# Mutational analysis of an antibody Fv against a Shewanella DUF1488 protein

The surface covered by the binder comprises a short helix, the strand leading into it, the loop that follows it and part of a second loop nearby. Rich in serine, threonine and leucine, it offers both hydrogen-bonding groups and nonpolar patches. It belongs to a DUF1488 domain-containing protein from Shewanella, and the sequence shown may be a single domain of that protein.

Target: MNQNLIFGDDVTALESAVRFSAQQQGQVIQCLISFSSLTKLSSLLVTVNNAVTVFEQIRFDIEELAEKAIKDELFEDDGSILL

Starting Fv: VH: EVQLQESGPSLVKPSQTLSLTCSVTGDSVSKNMWSWIRKFPGNKLEYMGYIFADGDTDYHPSLKSRISITRDTSKNQHYLQLSSVTTEDTATYYCANIFRDYWGEGTLVTVSA VL: DIVLTQSPATLSVTPGDSVSLSCRASQSVLNVLHWYQQKSHESPRLLIKYASTRVSGIPSRFSGSGSGTDFTLSINSVETEDFGMYFCQQGHRVPLTFGGGTKLEIK

Structure prediction before any mutation:
């Protein structure tokens, strides 16, 4: 059920990944995308210093990947999505 | 103080696999990005690839089909493997942390029949 | 790949001269341009990071400037220990690339 996903504005750089959230029918789904994944998607070398900026530049591509992972039920044991 | 040291053979025959080890002291291979760089005769430097803190890799497109960078966190080492070498792979090979000014001493690898 | 073109290829100077080394990128690298020195039989040494930030321990006679595509390393009053190779390197877009180098040599 990907048509009811809403992605939040809480985009946070961690040590090696960017954390963001999706909402599906009132349930919050935590999502992570690694710096290596961001680098491969953007062709920009991603570090903690530019990670949020790169995320925002390619946000729609990342959200499509998260939608697909949620649709395919590729949740981690804790209910999060890891890209 | 962070120190890097390359080790491996100095002579490799064409078509073989070049295998080098980078030993790291003073930092963790699992917490940083590490890279391999080579310097050709004529002073040309080339980034070969990186291993990210999560263990994933990114390689120079010209090397993708024959390069592998891996690590062993228990030994605090990372490794370069370059298959199907030719004489054009003769170079001085360095390991480095690209976000800190830490380079190994470099090791010359000659590819010769 | 982003091509970094360094000029001149060789710069012959007398100690005490002030010099500028150029690095031009084929497309913008923002300020993510670094300068290295490599003397004979040594590993590269980072001098300047992010176009203009001198690394701790690097003498103040070294300075960097520029952004986008055009970058300059300046050495004010060259000393005998400064002779060697100088490389620029972009860290903005993968694959990371180096310039071809400028050799600074004694006249």
């Amino acid at each position: 059920m990907n048509q009811n996903l809403i992605f939040g504005d809480d985009v946070t750089a961690l040590e090696s990944a960017v954390r963001f959230s999706a909402q599906q029918q009132g349930q919050v789904i935590q999502c992570l995308i690694s710096f290596s994944s961001l680098t491969k998607l953007s062709s920009l070398l991603v570090t903690v210093n530019n990670a949020v900026t790169v995320f925002e530049q390619i946000r729609f591509d990342i959200e499509e990947l998260a939608e697909k992972a949620i649709k395919d039920e590729l949740f981690e044991d804790d209910g999060s999505i890891l890209l | 103080e962070v120190q890097l040291q390359e080790s491996g053979p100095s002579l490799v025959k064409p078509s073989q696999t070049l295998s080098l080890t980078c030993s790291v002291t003073g930092d963790s291979v699992s917490k940083n990005m590490w890279s391999w760089i080579r310097k050709f005769p004529g002073n040309k430097l080339e980034y070969m690839g990186y291993i990210f803190a999560d263990g994933d890799t990114d390689y120079h497109p010209s090397l993708k089909s024959r390069i592998s960078i891996t690590r062993d966190t228990s030994k605090n080492q990372h490794y370069l493997q370059l298959s199907s070498v030719t004489t054009e792979d003769t170079a001085t090979y360095y390991c480095a942390n690209i976000f800190r000014d830490y380079w190994g001493e470099g090791t010359l690898v000659t590819v010769s029949a | 790949d982003i091509v970094l073109t360094q000029s001149p290829a060789t710069l012959s100077v007398t100690p005490g001269d002030s010099v500028s080394l150029s690095c031009r990128a084929s497309q913008s690298v923002l300020n993510v341009l670094h300068w290295y020195q490599q003397k004979s039989h040594e590993s590269p040494r980072l001098l300047i990071k992010y176009a203009s930030t001198r690394v701790s321990g690097i003498p103040s006679r070294f300075s960097g400037s520029g952004s986008g595509t055009d970058f300059t390393l300046s050495i004010n009053s060259v000393e005998t220990e400064d002779f060697g190779m100088y490389f620029c390197q972009q860290g903005h877009r993968v694959p990371l690339t180096f310039g071809g180098g400028t050799k600074l040599e004694i006249k």

All structures here are computed models, and the binding outcomes drawn from them are predictions, not measurements. Numbering is sequential along each chain. Binder residues are marked VH or VL, and unmarked residues belong to the target. Each design is compared with the parent sequence, the best one found up to that point.

## Design 1

VL Val94Gly brings a large predicted loss. In the parent sequence, this CDR-L3 valine rests against Thr39, Ser43 and Leu45 and makes a backbone hydrogen bond with Ser43. With glycine, the complex cannot be modelled reliably. Removing the side chain probably both empties a packing site and loosens the loop.

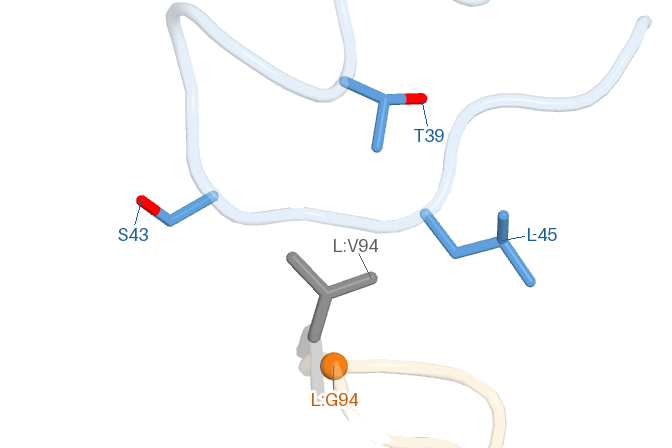
VL Val94Gly is shown with target Thr39, Ser43 and Leu45, with the old side chain gray, the new one orange and target residues blue. Throughout, dashed lines are the polar contacts of just the one model drawn; the text counts only contacts that most of the models share.

## Design 2

With VH Ala53Ile/Asp56Gly, predicted binding is improved. In CDR-H2, isoleucine packs against Ser16, which alanine only grazes, while glycine gives up the aspartate's hydrogen bond to Ser36 and salt bridge to Lys40. Nearby, VH Tyr50 gains contact with Leu45, VH Phe52 with Phe35 and VH Asp54 with Ser34, although VH Met33 eases off Leu45. The loop appears to seat better, but neither mutation can be credited alone. This becomes the parent sequence.

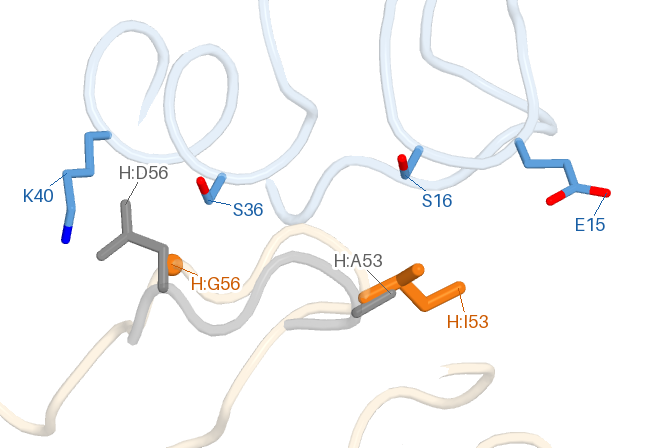
VH Ala53Ile/Asp56Gly is shown with target Glu15, Ser16, Ser36 and Lys40.

## Design 3

VH Asp54Ser/Thr57Leu is expected to be a much weaker binder, and no dependable complex emerges. VH Asp54 ordinarily packs against Ser34 and hydrogen-bonds to Ser36 and to the backbone of Phe35 and Ser36, while VH Thr57 bonds to Lys40 through its backbone. Serine, short and uncharged, may be unable to reproduce the aspartate's network.

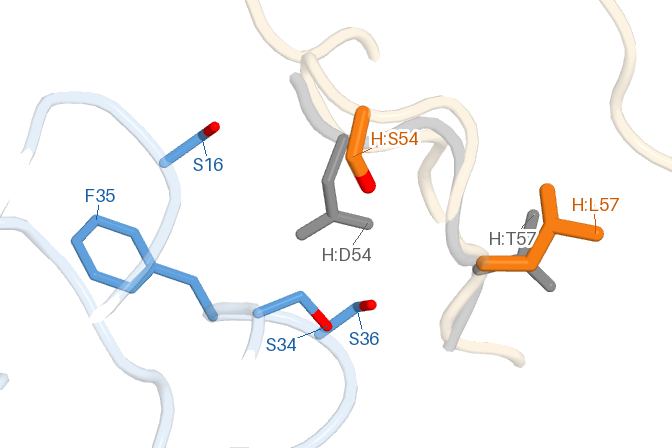
VH Asp54Ser/Thr57Leu is overlaid on the parent pose, with target Ser16, Ser34, Phe35 and Ser36.

## Design 4

VH Met33Trp/Asp58Phe leaves predicted binding essentially unchanged. Tryptophan in CDR-H1 packs against Leu45, which methionine hardly reaches, but VH Tyr50 loses that same contact, suggesting that one ring merely substitutes for another. The phenylalanine finds no lasting partner. The parent sequence is retained.

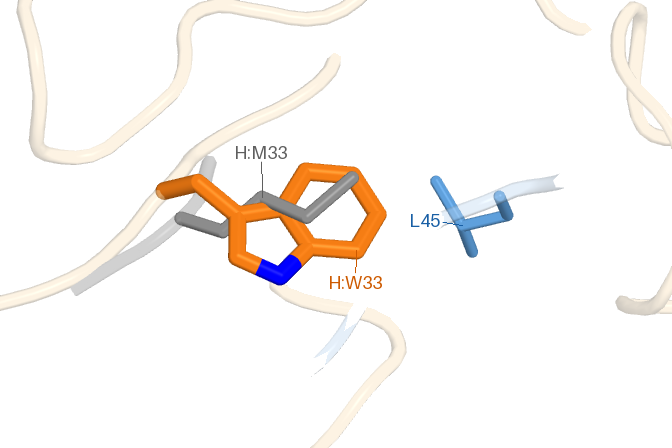
VH Met33Trp is shown with target Leu45.

## Design 5

Computed binding goes down with VL Gly91Asn/Leu96Met. Asparagine adds contact with Leu45, and methionine keeps the contact made by leucine, so the contacts alone do not explain the decline. A polar amide may be a poor neighbour for Leu45, or the flexible methionine may fit less snugly.

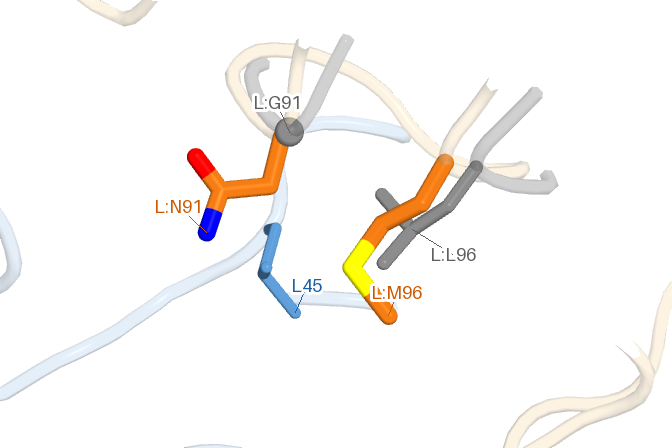
VL Gly91Asn/Leu96Met is shown with target Leu45.

## Design 6

VH Phe52Leu/Ile53His comes out far behind in the prediction, with no credible placement on the target. The parent's phenylalanine spans Phe35, Ser36, Thr39 and Leu45, a reach that the smaller leucine probably cannot match. Histidine also alters the contact with Ser16, so either mutation could contribute.

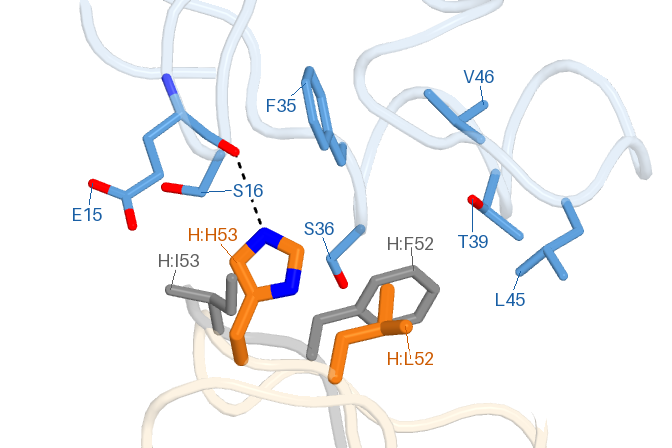
VH Phe52Leu/Ile53His is shown with target Glu15, Ser16, Phe35, Ser36, Thr39, Leu45 and Val46.

## Design 7

Combining VH Phe99Trp with VL Leu96Tyr sharply reduces predicted binding. Both original residues touch Leu45, and VH Phe99, in CDR-H3, also touches Thr47. Enlarging both may overfill the space around Leu45, although the model is too uncertain to confirm a clash.

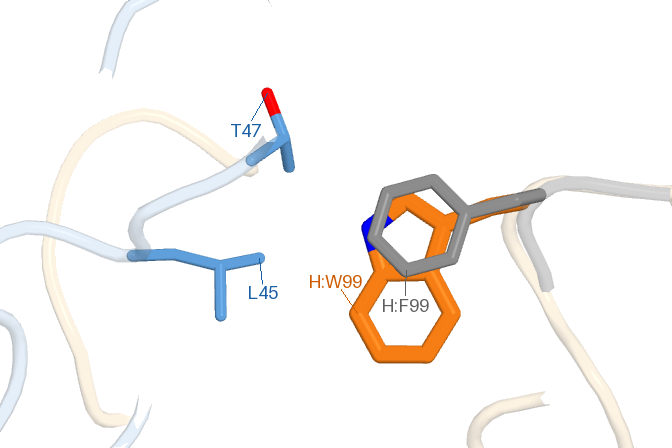
VH Phe99Trp is overlaid on the parent pose, with target Leu45 and Thr47.

## Design 8

For VH Tyr50Trp/Gly56Leu, the prediction is a large loss. Tryptophan still meets Leu45, leucine now packs against Ser36, and VH Asp54 trades packing on Ser34 for a hydrogen bond to it. However, VH Phe52 loses both Phe35 and Leu45. The added bulk seems to displace this central ring.

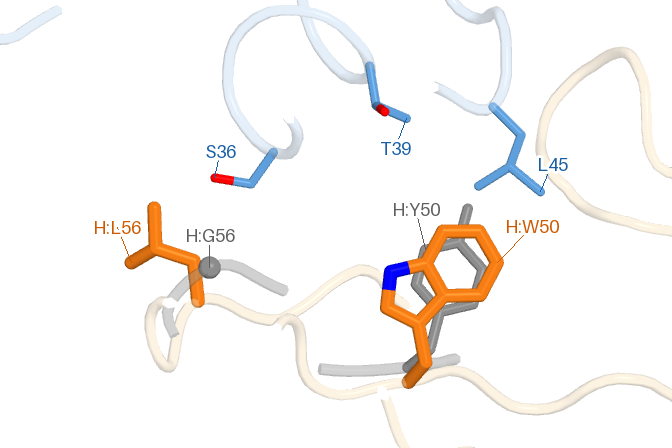
VH Tyr50Trp/Gly56Leu is shown with target Ser36, Thr39 and Leu45.

## Design 9

VH Thr57Ile/Asp58Glu together with VL His92Asn/Leu96Asn is expected to bind far more weakly, and its position on the target is unresolved. In the parent sequence, VL His92 lies against Leu44 and shares a backbone hydrogen bond with Leu45, which VL Leu96 also touches. Small polar amides plausibly cover these leucines poorly, though the VH mutations near Lys40 may also matter.

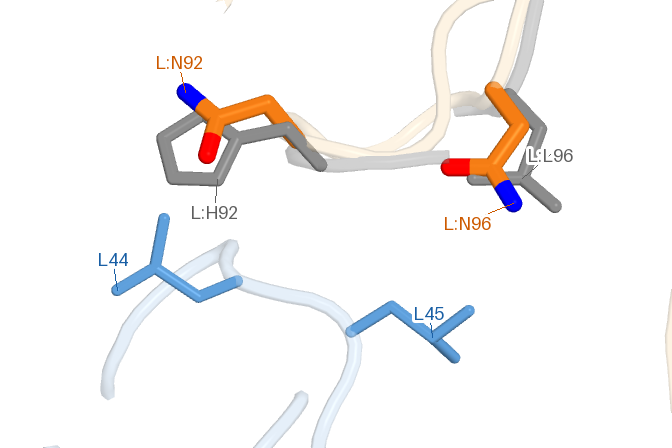
VL His92Asn/Leu96Asn is overlaid on the parent pose, with target Leu44 and Leu45.

## Design 10

VH Phe52Tyr/Asp54Glu lowers computed binding steeply. Tyrosine hydrogen-bonds to Thr39 and the Val46 backbone but no longer packs against Thr39 or Leu45. The longer glutamate keeps the bonds to Ser36, loses the one to the Phe35 backbone and reaches Ser16, which VH Ile53 vacates. Even conservative changes seem to upset the fit here, and the new hydrogen bonds do not compensate.

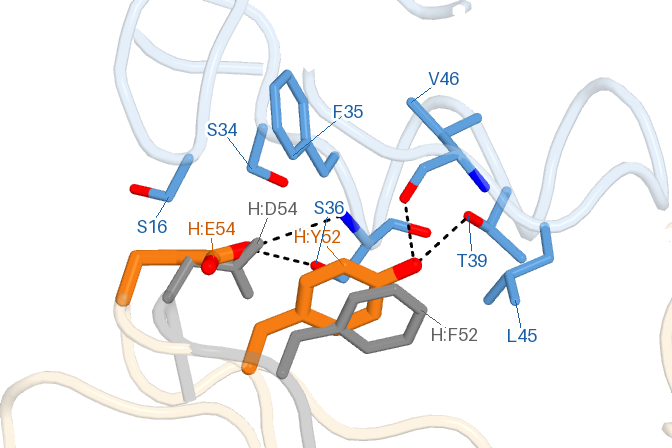
VH Phe52Tyr/Asp54Glu is shown with target Ser16, Ser34, Phe35, Ser36, Thr39, Leu45 and Val46.

## Design 11

VH Asp54Ser alone gives a large predicted loss and no reliable complex, so it suffices to account for Design 3. Exposed backbone NH groups at the start of a helix are natural partners for a carboxylate. The aspartate probably caps the target helix in this way at Phe35 and Ser36, a role that a serine hydroxyl would fill poorly.

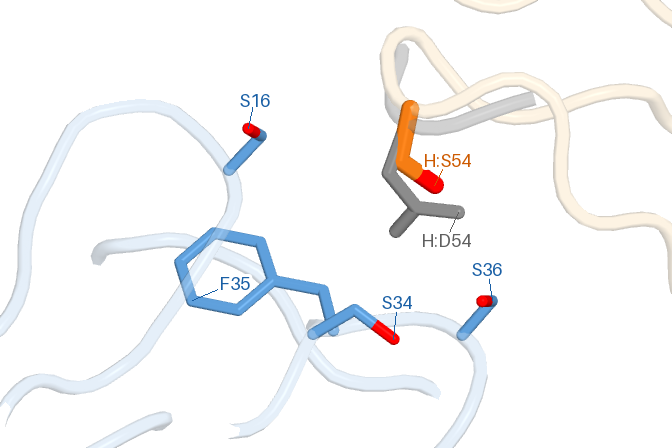
VH Asp54Ser is overlaid on the parent pose, with target Ser16, Ser34, Phe35 and Ser36.

## Design 12

VH Phe99Asp comes out ahead in the prediction. Phenylalanine packs against Leu45 and Thr47, whereas aspartate only brushes Thr47. The ring is evidently dispensable, and its removal may relieve crowding, but no new contact explains the gain. The mutation is carried into the parent sequence.

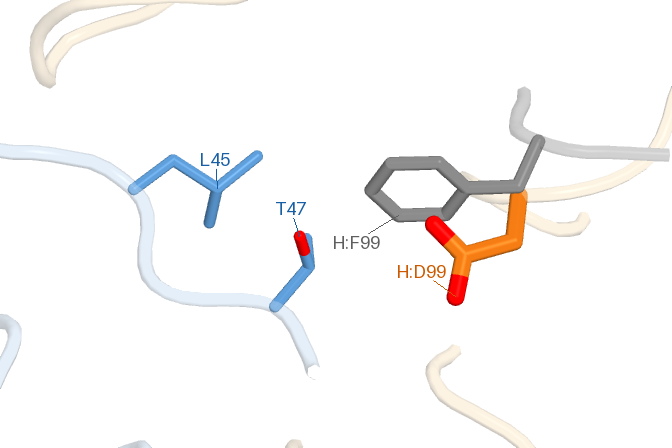
VH Phe99Asp is shown with target Leu45 and Thr47.

## Design 13

VH Ser30Thr/Met33Asp with VL Leu30Asn/Asn31Asp is expected to be a stronger binder. Of the original residues, only VH Met33 even grazes the target, at Leu45, and none of the replacements makes a persistent contact. Any benefit is therefore likely indirect, perhaps through the shape of CDR-H1 or CDR-L1. All four mutations enter the parent sequence.

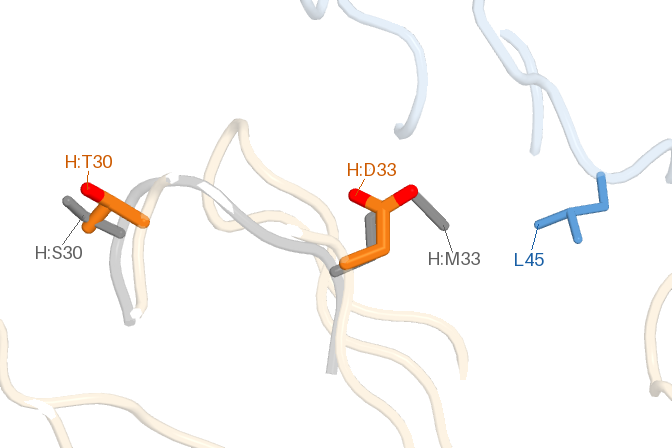
VH Ser30Thr/Met33Asp is shown with target Leu45.

## Design 14

With VH Thr30Ser/Lys31Arg/Ile53Pro/Asp99Phe, predicted binding is greatly reduced. Arginine, like lysine, scarcely reaches Glu15, proline keeps contact with Ser16, and phenylalanine returns to Leu45 and Thr47. Meanwhile, VH Asp54 loses its bond to the Phe35 backbone. Proline may distort CDR-H2, and undoing Design 12 probably adds to the cost.

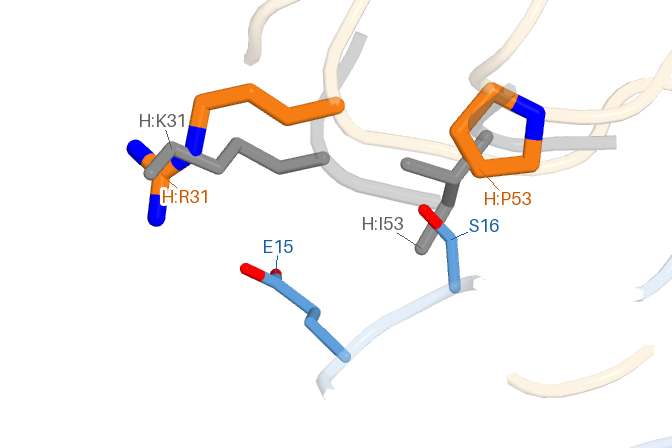
VH Lys31Arg/Ile53Pro is shown with target Glu15 and Ser16.

## Design 15

VH Asp58Tyr makes no appreciable difference to computed binding. Neither side chain engages the target steadily, consistent with Design 4. VH Tyr50 slips from Leu45 and VH Phe52 from Phe35 without evident penalty, and the parent sequence stands.

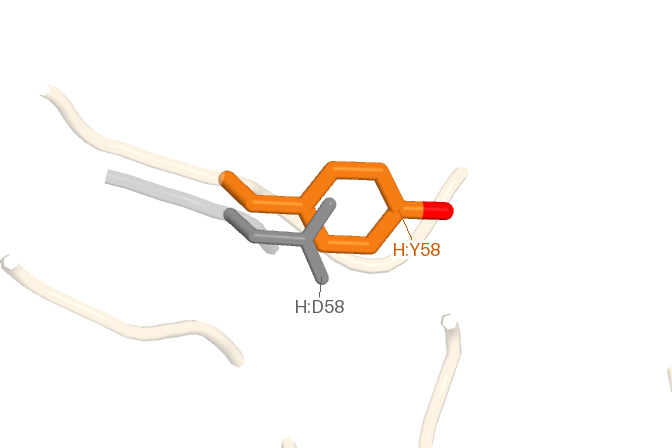
VH Asp58Tyr is shown with no target residue near enough to be drawn.

## Design 16

VH Phe52Ser combined with VL Tyr50Leu/His92Met/Val94Thr falls far behind in the prediction and yields no trustworthy complex. VL Tyr50 only skims Asn49, but the other three positions pack against the helix and the following loop. Loss of the VH Phe52 ring is a likely cause, possibly compounded by a polar threonine beside Leu45.

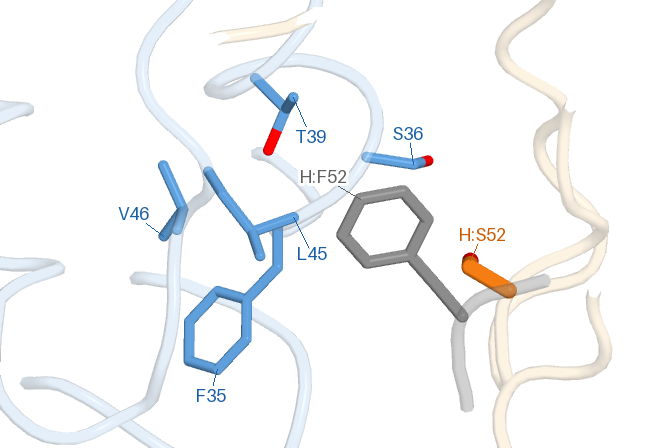
VH Phe52Ser is shown with target Phe35, Ser36, Thr39, Leu45 and Val46.

## Design 17

Predicted binding drops heavily for VH Tyr50Phe/Phe52Val/Asp54Leu with VL His92Trp, and the binding arrangement is uncertain. Leucine cannot supply the aspartate's hydrogen bonds, and valine offers much less surface than phenylalanine. These changes could explain the loss, leaving open the effects of VH Phe50 and VL Trp92 near Leu45 and Leu44.

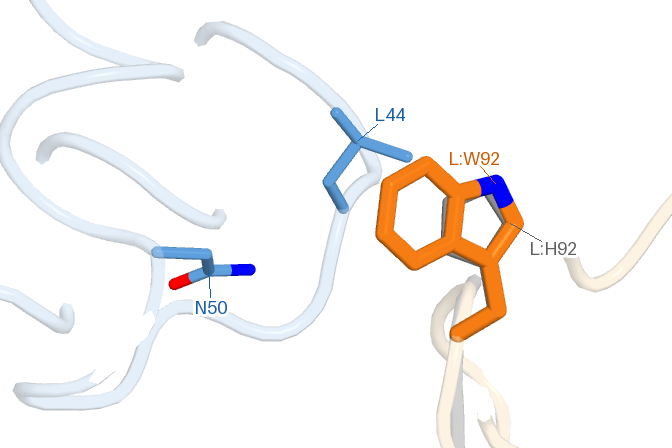
VL His92Trp is overlaid on the parent pose, with target Leu44 and Asn50.

## Design 18

VH Thr30Ser/Ile53Asn is expected to be a weaker binder. VH position 30 stays clear of the target, and asparagine still packs against Ser16. VH Asp54 gains a hydrogen bond to Ser34 but, as in Design 14, loses the one to the Phe35 backbone. Isoleucine may therefore help to position its neighbour, although both designs also carry VH Thr30Ser.

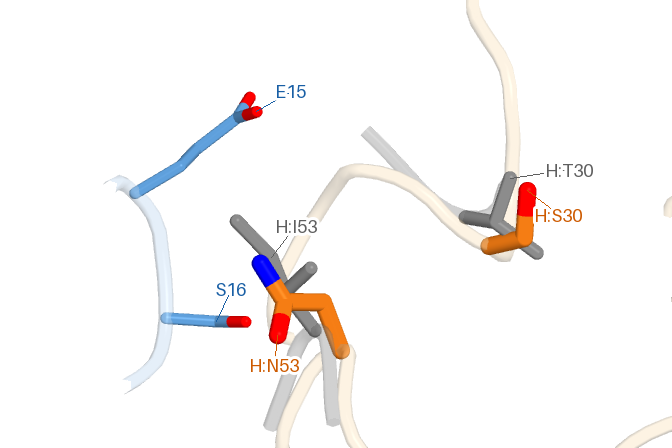
VH Thr30Ser/Ile53Asn is shown with target Glu15 and Ser16.

## What the target favors

The best sequence is Design 13, which carries VH Ser30Thr/Met33Asp/Ala53Ile/Asp56Gly/Phe99Asp and VL Leu30Asn/Asn31Asp. It is expected to be a much stronger binder than the starting Fv, and its interface is modelled with confidence.

Final Fv: VH: EVQLQESGPSLVKPSQTLSLTCSVTGDSVTKNDWSWIRKFPGNKLEYMGYIFIDGGTDYHPSLKSRISITRDTSKNQHYLQLSSVTTEDTATYYCANIDRDYWGEGTLVTVSA VL: DIVLTQSPATLSVTPGDSVSLSCRASQSVNDVLHWYQQKSHESPRLLIKYASTRVSGIPSRFSGSGSGTDFTLSINSVETEDFGMYFCQQGHRVPLTFGGGTKLEIK

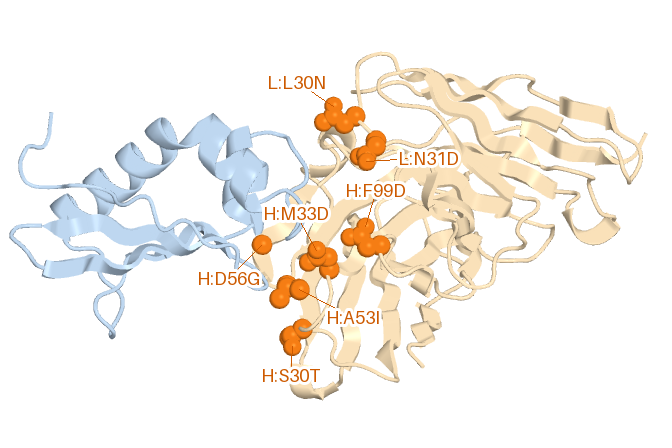
The final complex is shown with the target in pale blue, the binder in pale orange and side chains that differ from the start as orange spheres.

The predictions favor an interface carried by CDR-H2 and CDR-L3. At the start of the target helix, they call for aspartate at VH 54, hydrogen-bonded to Phe35 and Ser36, and phenylalanine at VH 52, spanning the helix and Leu45. Every design replacing either residue fares much worse, though only VH Asp54Ser is tested alone. The best-predicted neighbours are isoleucine at VH 53, against Ser16, and glycine at VH 56.

Along the following loop, the models favor moderately sized hydrophobic residues around Leu45, namely VL Val94 and VL Leu96, joined by VH Tyr50. VL His92 covers Leu44, and the backbones of VL 92 and VL 94 pair with Leu45 and Ser43. VH 99 does better with aspartate than with phenylalanine, while VH 58 tolerates aromatic residues without benefit.

The changes to avoid, on these predictions, are removing the VL Val94 side chain, disturbing VH Phe52 or VH Asp54, and crowding the surroundings of Leu45. Extra contacts are no guarantee of better predicted binding, particularly when they unsettle those already in place.